The helical site on this bacterial DUF3168 domain-containing protein posed a mixed chemical problem. Lysine and arginine side chains lay among glutamates and exposed nonpolar groups, so a binder had to accommodate both signs of charge as well as hydrophobic surface. All structures and binding outcomes described here were computed predictions, not measurements.

Target sequence: MNPKLAKWETRLHKLVREIDHHLENRYGDVWPLHPSRPKRGAAANPQYDGLFRVTAAFSAGYGSHLGPGYIVQIEIVTLSKVPADIREKIEQEAVDMLRAGLPEAFPGRELSVERDGPVFKIFGDLSID

Starting antibody Fv: VH: QVQLQESGPGLVKPSQTLSLTCSFSGFSISKIFVMVGWIRQPSGKGLEWLAHINYDGETEYNPSLKSRLTISKDTSKNQVSLKITSVTAADTAVYFCAHGRLFSSNFDYWGQGTLVTVSS VL: DIQMTQSTSSLSASVGDRVTITCRASQSITDDLNWYQQKPGKAVKLLIYYADKLASGVPSRFSGSGSGTDYTLTISSLQQEDFATYFCQQGDSLPFTFGQGTKLEIK

In silico complex, binder last:
Amino acid sequence: MNPKLAKWETRLHKLVREIDHHLENRYGDVWPLHPSRPKRGAAANPQYDGLFRVTAAFSAGYGSHLGPGYIVQIEIVTLSKVPADIREKIEQEAVDMLRAGLPEAFPGRELSVERDGPVFKIFGDLSID
Amino acid sequence: QVQLQESGPGLVKPSQTLSLTCSFSGFSISKIFVMVGWIRQPSGKGLEWLAHINYDGETEYNPSLKSRLTISKDTSKNQVSLKITSVTAADTAVYFCAHGRLFSSNFDYWGQGTLVTVSS
Amino acid sequence: DIQMTQSTSSLSASVGDRVTITCRASQSITDDLNWYQQKPGKAVKLLIYYADKLASGVPSRFSGSGSGTDYTLTISSLQQEDFATYFCQQGDSLPFTFGQGTKLEIK
């Protein structure tokens, strides 16, 4: 793996973990956890515990008008009904954090974040020099 | 306008605890992705990173000093503090606080520093 | 820990000169290299981050280059206010570490 790409992905995953921590701090007690979810802090990777699962993974983007990029998913892991307007507020807060952190995770790259169907996508200048 | 100011005791006796405070204006230490670090410089020598604290309260310490260091913040006063226990002459230095951003791994604004001398 | 080495501790130059300062890391730091300027009695100033990005408010006569383990700070036309000590710092891994510094003096 290209060392520069590996560092960018490490920073992106750290950014995603910071977003997860923020959402857990602010909203983590609003709904009961899904019965299958460990309490916050019980798992080594925070995507596997607490109320929120926030993930990022690269996609080649075939069939997407946004093309290749990183797919970001923000999931509220509960059996409770989450009102759509509240879910959108939480998603927008997460996207705002993502946009604020991307210039540091991907220094000198012009990137955008947009909804791509049920998920969000980070796309733009992801070329490796 | 971002400004940082260190405050410290000037003189500390060996084996005592050194306490330092950094006061900030022009930004909040709780603003998303902000980190505040402490760096020291013995006379005529290089810079040594000691610790930093993030906007959300997470901390990191230099492993060589970790057992003696405590960094904390007071968000209501917009201040960050550093304690170093069991000081010796090797802890004599100018101490700087500095602002950075969590993922940049650098410090973009520094205070002027405060000299601390450890002497009998 | 990653050791940062600035092999030149002191450098003499004249106003108008092109000056180059080097920094070497003990292992690859993948462009996580920062440059700072220190003057007596003044706050330390960030000049260059991520090897080659100019910090806000820094004159364009300053530039950075390099990759892997070897990095360079260049001042294209030295000014009177540029006489100072320059430090490199790696941000690749904790603990963050600094070079020993290069003092730039008037010839």
């Amino acid at each position: 793996m290209n060392p520069k790409l590996a560092k960018w992905e490490t920073r992106l995953h750290k950014l995603v973990r910071e977003i997860d921590h923020h959402l857990e701090n602010r909203y983590g007690d609003v709904w009961p956890l899904h019965p299958s979810r460990p309490k916050r802090g019980a798992a080594a990777n925070p995507q596997y515990d607490g109320l929120f699962r926030v993930t990022a993974a690269f996609s080649a983007g075939y069939g997407s008008h946004l093309g290749p990029g990183y797919i970001v998913q923000i999931e509220i892991v509960t059996l409770s009904k989450v009102p759509a307007d509240i879910r959108e507020k939480i998603e927008q807060e997460a996207v705002d954090m993502l946009r604020a952190g991307l210039p540091e995770a991907f220094p000198g790259r012009e990137l955008s974040v947009e909804r791509d169907g049920p998920v969000f996508k980070i796309f733009g200048d992801l070329s490796i020099d | 306008q971002v400004q940082l100011q260190e405050s410290g005791p000037g003189l500390v006796k060996p084996s005592q605890t050194l306490s330092l405070t950094c006061s900030f204006s022009g930004f909040s230490i709780s603003k998303i992705f902000v980190m505040v670090g402490w760096i020291r410089q013995p006379s005529g020598k290089g810079l040594e990173w000691l610790a930093h604290i993030n906007y959300d309260g997470e901390t990191e310490y230099n492993p060589s000093l970790k057992s003696r260091l405590t960094i904390s913040k007071d968000t209501s006063k917009n201040q960050v503090s550093l304690k170093i226990t069991s000081v010796t002459a090797a802890d004599t230095a100018v101490y700087f606080c500095a602002h950075g951003r969590l993922f940049s791994s650098n410090f973009d604004y520094w205070g002027q520093g405060t000299l601390v001398t450890v002497s009998s | 820990d990653i050791q940062m080495t600035q092999s030149t501790s002191s450098l003499s130059a004249s106003v108008g000169d092109r000056v180059t300062i080097t920094c070497r890391a003990s292992q690859s730091i993948t462009d996580d290299l920062n440059w700072y300027q220190q003057k007596p009695g003044k706050a330390v100033k960030l000049l260059i981050y991520y090897a080659d990005k100019l910090a806000s408010g820094v004159p364009s006569r300053f530039s950075g280059s390099g990759s892997g383990t070897d990095y360079t700070l260049t001042i294209s036309s030295l000014q009177q206010e540029d006489f100072a000590t320059y430090f490199c710092q790696q941000g690749d891994s904790l603990p963050f570490t600094f070079g020993q510094g290069t003092k730039l003096e008037i010839k």

Residues were numbered sequentially along each chain, not by an antibody scheme. In the starting model, the heavy chain covered target Leu15, Glu18 and the stretch from Met97 to Glu104, while the light chain faced target Lys4, Lys7, Arg11 and Pro107. Each step made one replacement in the running best.

## Step 1: light Thr30→Asp

Light Thr30, in CDR-L1, rested against target Pro3 and Lys7 and hydrogen-bonded to the lysine. Compared with the running best, the Thr30→Asp variant was judged worse in predicted binding and was set aside. No reliable binding geometry emerged, so the contacts could not explain why an acid fared poorly beside a lysine. Loss of threonine's branched packing surface was one possibility.

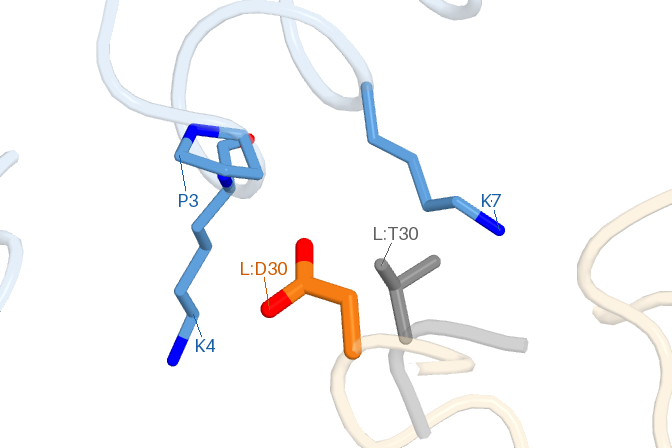
Light Thr30→Asp, with the old side chain in gray, the new one in orange, and target Pro3, Lys4 and Lys7 in blue. Each close-up shows one of several predicted models, with close polar atoms joined by dashes; only those that persist from model to model count as bonds in the text.

## Step 2: heavy Asp56→Glu

Heavy Asp56, in CDR-H2, lay near the like charge of target Glu18. Variant Asp56→Glu was predicted to be affinity-enhancing and became the running best. The glutamate remained near Glu18 but formed hydrogen bonds to target His21 and Asn25. Heavy Glu58 also bonded to His21, and heavy Phe33 and Tyr55 gained packing against Glu18. The extra methylene probably let the carboxylate reach polar partners beyond the range of aspartate.

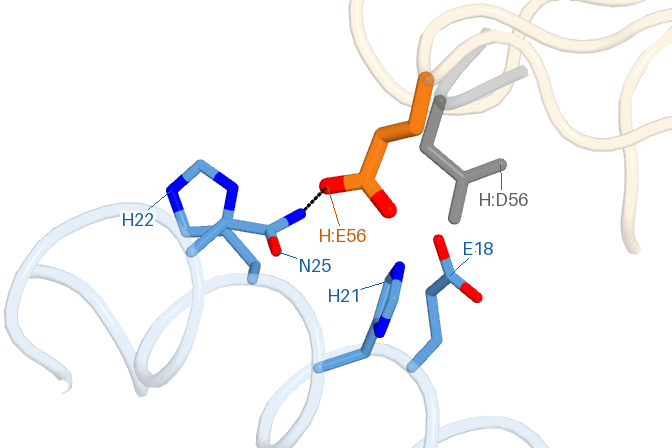
Heavy Asp56→Glu with target Glu18, His21, His22 and Asn25.

## Step 3: heavy Arg101→Leu

Heavy Arg101, in CDR-H3, lay along target Glu104 and formed a salt bridge with it. Taken alone, Arg101→Leu was expected to leave the antibody bound far less tightly than the running best, and arginine was kept. The variant could not be placed with confidence. Leucine probably left the target carboxylate beside a nonpolar group with no compensating charge.

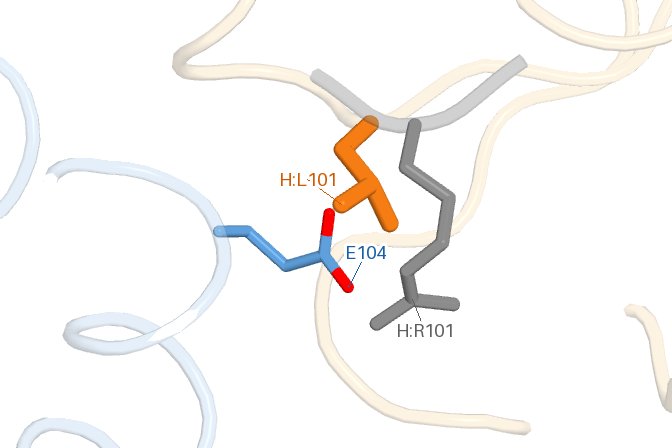
Heavy Arg101→Leu beside target Glu104.

## Step 4: heavy Ser104→Asp

Heavy Ser104, in CDR-H3, only grazed target Glu104. For Ser104→Asp, the model expected binding to fall sharply, so serine stayed. No dependable complex was obtained, but repulsion between the new carboxylate and target Glu104 was a plausible cause.

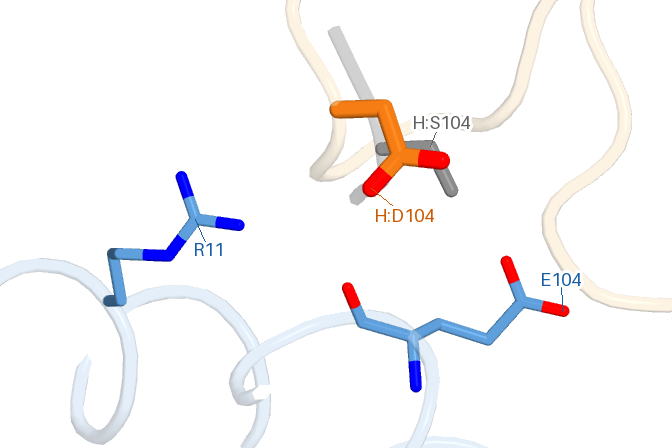
Heavy Ser104→Asp with target Arg11 and Glu104.

## Step 5: heavy Leu102→Arg

Heavy Leu102, also in CDR-H3, leaned on target Glu18. In predicted binding, Leu102→Arg made the antibody far inferior to the running best, and it was dropped. The variant's placement was too uncertain to show any pairing with Glu18. Despite its complementary charge, the long, strongly hydrated arginine may have fitted poorly in the space that leucine occupied.

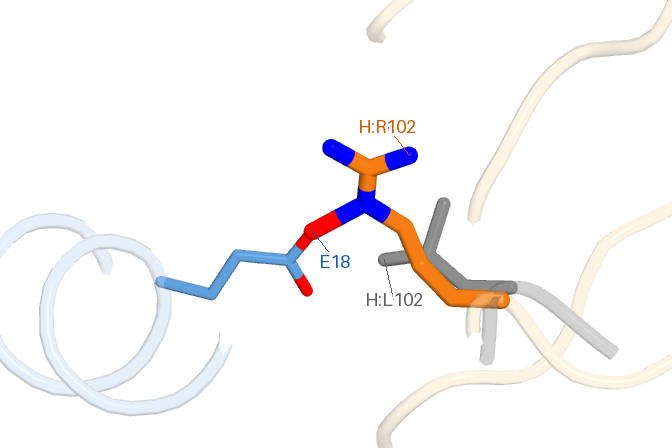
Heavy Leu102→Arg beside target Glu18.

## Step 6: heavy Phe103→Ser

Heavy Phe103, in CDR-H3, sat among target Lys14, Leu15, Glu18, Glu104 and Ala105. The computed outcome of Phe103→Ser for engagement of the target was a large loss, and the running best stood.

The serine hydrogen-bonded to target Glu104, and the antibody shifted. Heavy Tyr55 left target Glu18 for His22, heavy Ser105 bonded to target Lys14, and light Asp31 met target Lys7. These contacts apparently could not make up for the nonpolar bulk removed from between the target's helices.

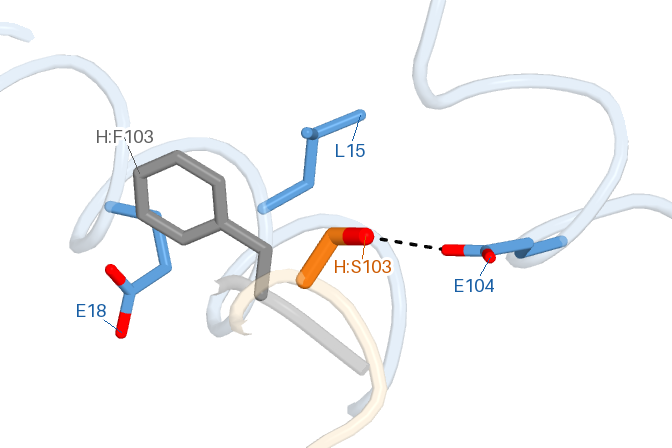
Heavy Phe103→Ser with target Leu15, Glu18 and Glu104, the old binder laid onto the new pose.

## Step 7: light Asp31→Gly

Light Asp31, in CDR-L1, formed a salt bridge with target Lys4. When the Asp31→Gly variant was set against the running best, its predicted binding was far worse, and aspartate was retained. The model found no convincing arrangement for the complex. Glycine removed a charge facing the target's basic patch and may also have loosened the loop.

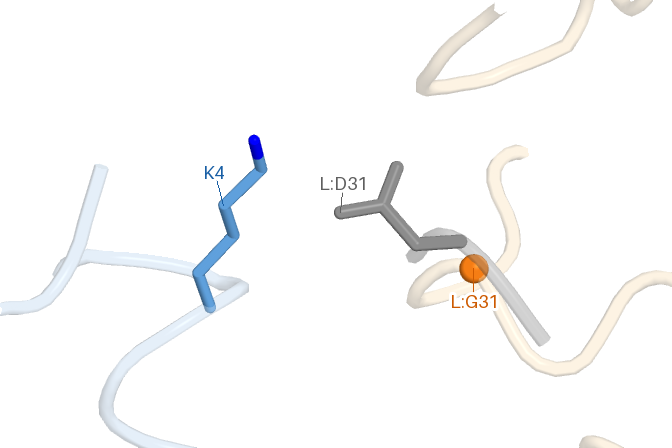
Light Asp31→Gly with target Lys4, the variant laid onto the earlier design's pose.

## Step 8: heavy Tyr55→Leu

Heavy Tyr55, in CDR-H2, both pressed against target Glu18 and hydrogen-bonded to it. Variant Tyr55→Leu was modelled as strongly affinity-lowering and was discarded. Its contacts remained unresolved. Leucine lacked both the hydroxyl and the flat ring of tyrosine, and either loss could have mattered.

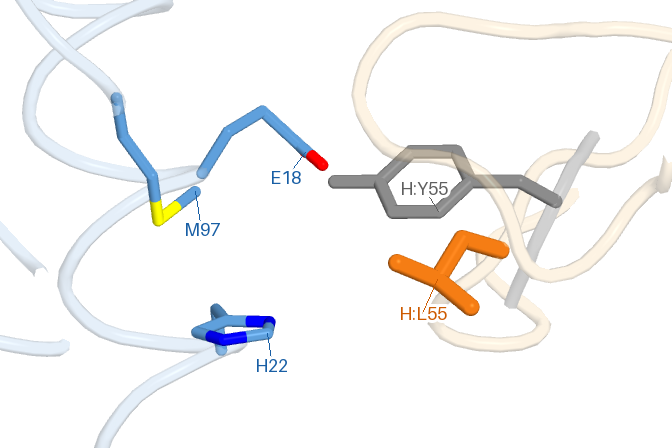
Heavy Tyr55→Leu with target Glu18, His22 and Met97.

## Step 9: light Tyr49→Glu

Light Tyr49, a framework residue next to CDR-L2, lay against target Pro107. The Tyr49→Glu variant was predicted to bind far less tightly than the running best and was not carried forward. It yielded no trustworthy bound structure. Aromatic rings commonly stack well on proline, and a charged, flexible glutamate was probably a poor substitute.

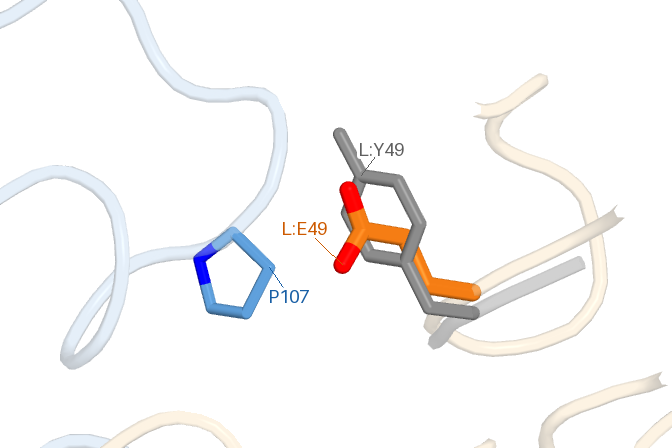
Light Tyr49→Glu beside target Pro107.

## Step 10: heavy Phe33→Tyr

Heavy Phe33, in CDR-H1, was surrounded by target Leu15, Glu18, Met97, Ala100 and Gly101. For Phe33→Tyr, the model expected binding to fall steeply, and phenylalanine stayed. The variant's position on the target was uncertain. The added hydroxyl may have crowded this largely nonpolar hollow or been buried without a suitable hydrogen-bond partner.

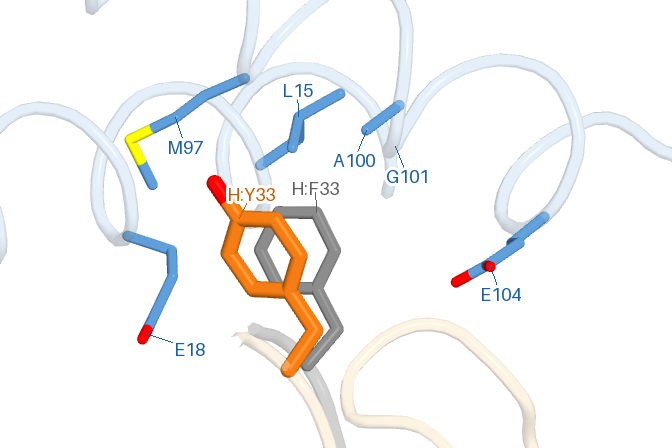
Heavy Phe33→Tyr with target Leu15, Glu18, Met97, Ala100, Gly101 and Glu104, the variant laid onto the earlier design's pose.

## Step 11: light Lys53→Val

Light Lys53, in CDR-L2, made only glancing contact with target Pro107 and Gly108. In modelled binding, Lys53→Val made the antibody superior to the running best, and it was carried forward with heavy Glu56.

The valine settled against Pro107, probably offering the ring a better nonpolar partner. New hydrogen bonds joined heavy Glu58 to target Asn25, the heavy Phe103 backbone to target Lys14, and heavy Ser104 to target Glu104. Heavy Glu58 moved clear of the like-charged target Glu18, although heavy Tyr55 and Leu102 lost their packing there. Part of the gain may thus have come from a wider adjustment of the interface.

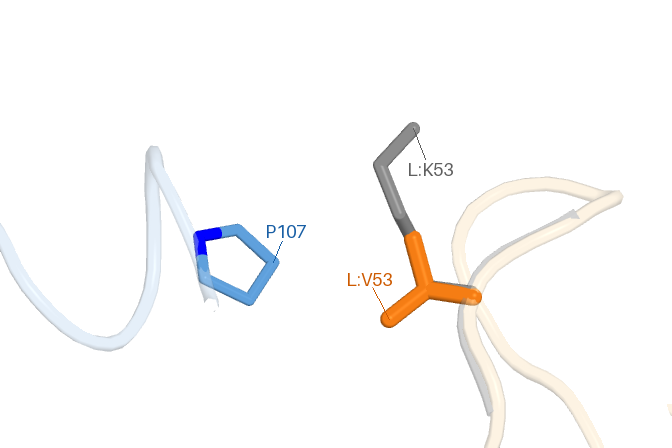
Light Lys53→Val with target Pro107, the old binder laid onto the new pose.

## Step 12: heavy Ser104→Ala

Heavy Ser104 now touched target Glu104 and made both backbone and side-chain hydrogen bonds to it. The predicted outcome of Ser104→Ala was essentially no change, so serine remained. Alanine made no persistent target contact, while heavy Ser105 gained a hydrogen bond to target Lys14. Either the original bonds contributed little or the new one offset their loss.

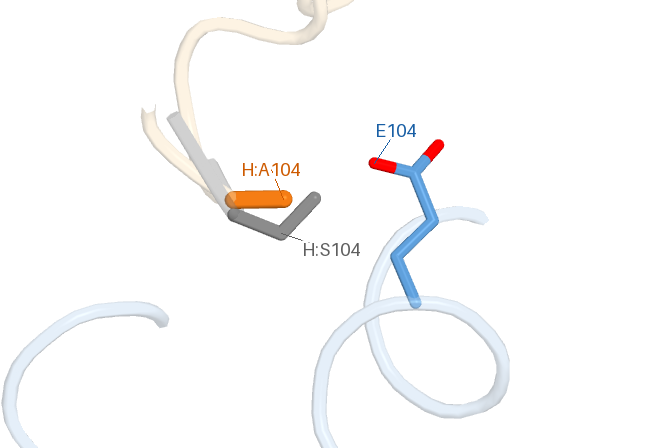
Heavy Ser104→Ala beside target Glu104.

## Step 13: heavy Phe103→Leu

Heavy Phe103 at this stage contacted target Arg11, Lys14, Leu15, Glu104 and Ala105, with backbone hydrogen bonds to Lys14 and Glu104. Assessed against the running best, the Phe103→Leu variant was judged better in predicted binding and took its place.

Leucine kept both backbone bonds and nestled against target Leu15, Glu18, Gly101 and Glu104. Heavy Leu102 regained contact with Glu18, and heavy Ser105 bonded to Lys14. Together with the serine result in step 6, this suggested that the position needed hydrophobic bulk of a suitable shape but not an aromatic ring.

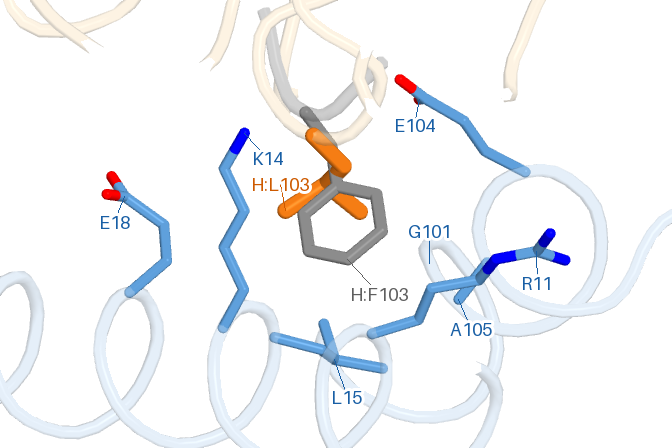
Heavy Phe103→Leu with target Arg11, Lys14, Leu15, Glu18, Gly101, Glu104 and Ala105.

## Step 14: heavy Ser104→Ile

Heavy Ser104 still lay against target Glu104 and hydrogen-bonded to it. Variant Ser104→Ile was predicted to be roughly affinity-preserving and was not adopted. Isoleucine touched Glu104 without those bonds, heavy Leu103 lost its contacts with the same glutamate, and light Tyr50 lost contact with target Ala105. Since both alanine and isoleucine were tolerated, the penalty for aspartate probably arose from charge rather than size.

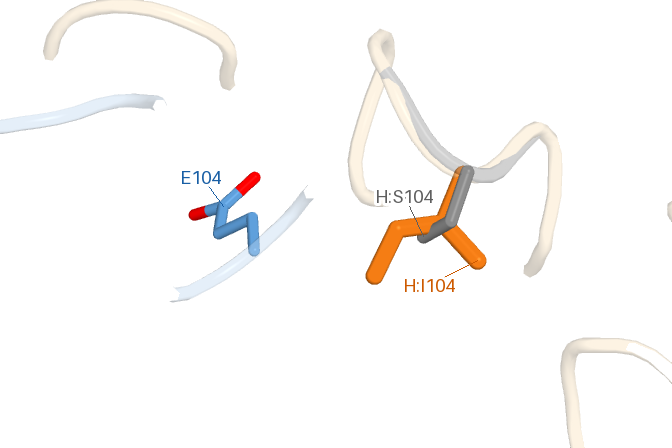
Heavy Ser104→Ile beside target Glu104.

## The best design and the preferences of the site

The best design combined heavy Asp56→Glu, light Lys53→Val and heavy Phe103→Leu. Its predicted binding was far better than that of the start, and its interface was modelled with confidence.

Final Fv: VH: QVQLQESGPGLVKPSQTLSLTCSFSGFSISKIFVMVGWIRQPSGKGLEWLAHINYEGETEYNPSLKSRLTISKDTSKNQVSLKITSVTAADTAVYFCAHGRLLSSNFDYWGQGTLVTVSS VL: DIQMTQSTSSLSASVGDRVTITCRASQSITDDLNWYQQKPGKAVKLLIYYADVLASGVPSRFSGSGSGTDYTLTISSLQQEDFATYFCQQGDSLPFTFGQGTKLEIK

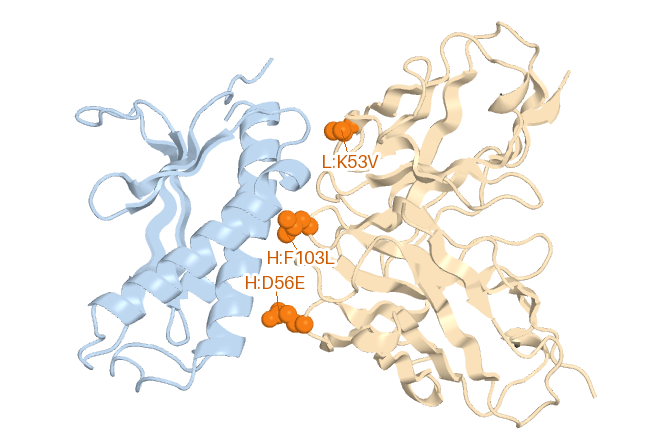
The whole final complex, with the target in pale blue, the binder in pale orange, and the side chains that differ from the start as orange spheres.

The predictions favored a nonpolar center, with heavy Phe33 and Leu103 covering the surface around target Leu15 and Gly101, and heavy Leu102 lying against target Glu18. At target Pro107, they favored an aromatic ring at light 49 and a compact hydrophobic side chain at light 53.

Around these patches, they favored specific polar partners: heavy Tyr55 for target Glu18, heavy Arg101 beside target Glu104, and a glutamate at heavy 56 long enough to reach target Asn25 and a neighboring histidine. Acidic light Asp31 and Asp32 faced the basic patch, pairing in the final model with target Arg11 and Lys14, respectively. Heavy 104 accepted neutral side chains of differing size.

The predictions disfavored an added hydroxyl at heavy 33, a small polar residue at heavy 103, arginine at heavy 102, leucine at heavy 55 or 101, and glycine at light 31. New acids at heavy 104, light 30 and light 49 also scored poorly. An opposite charge nearby on the target was not enough to make a charged replacement favorable.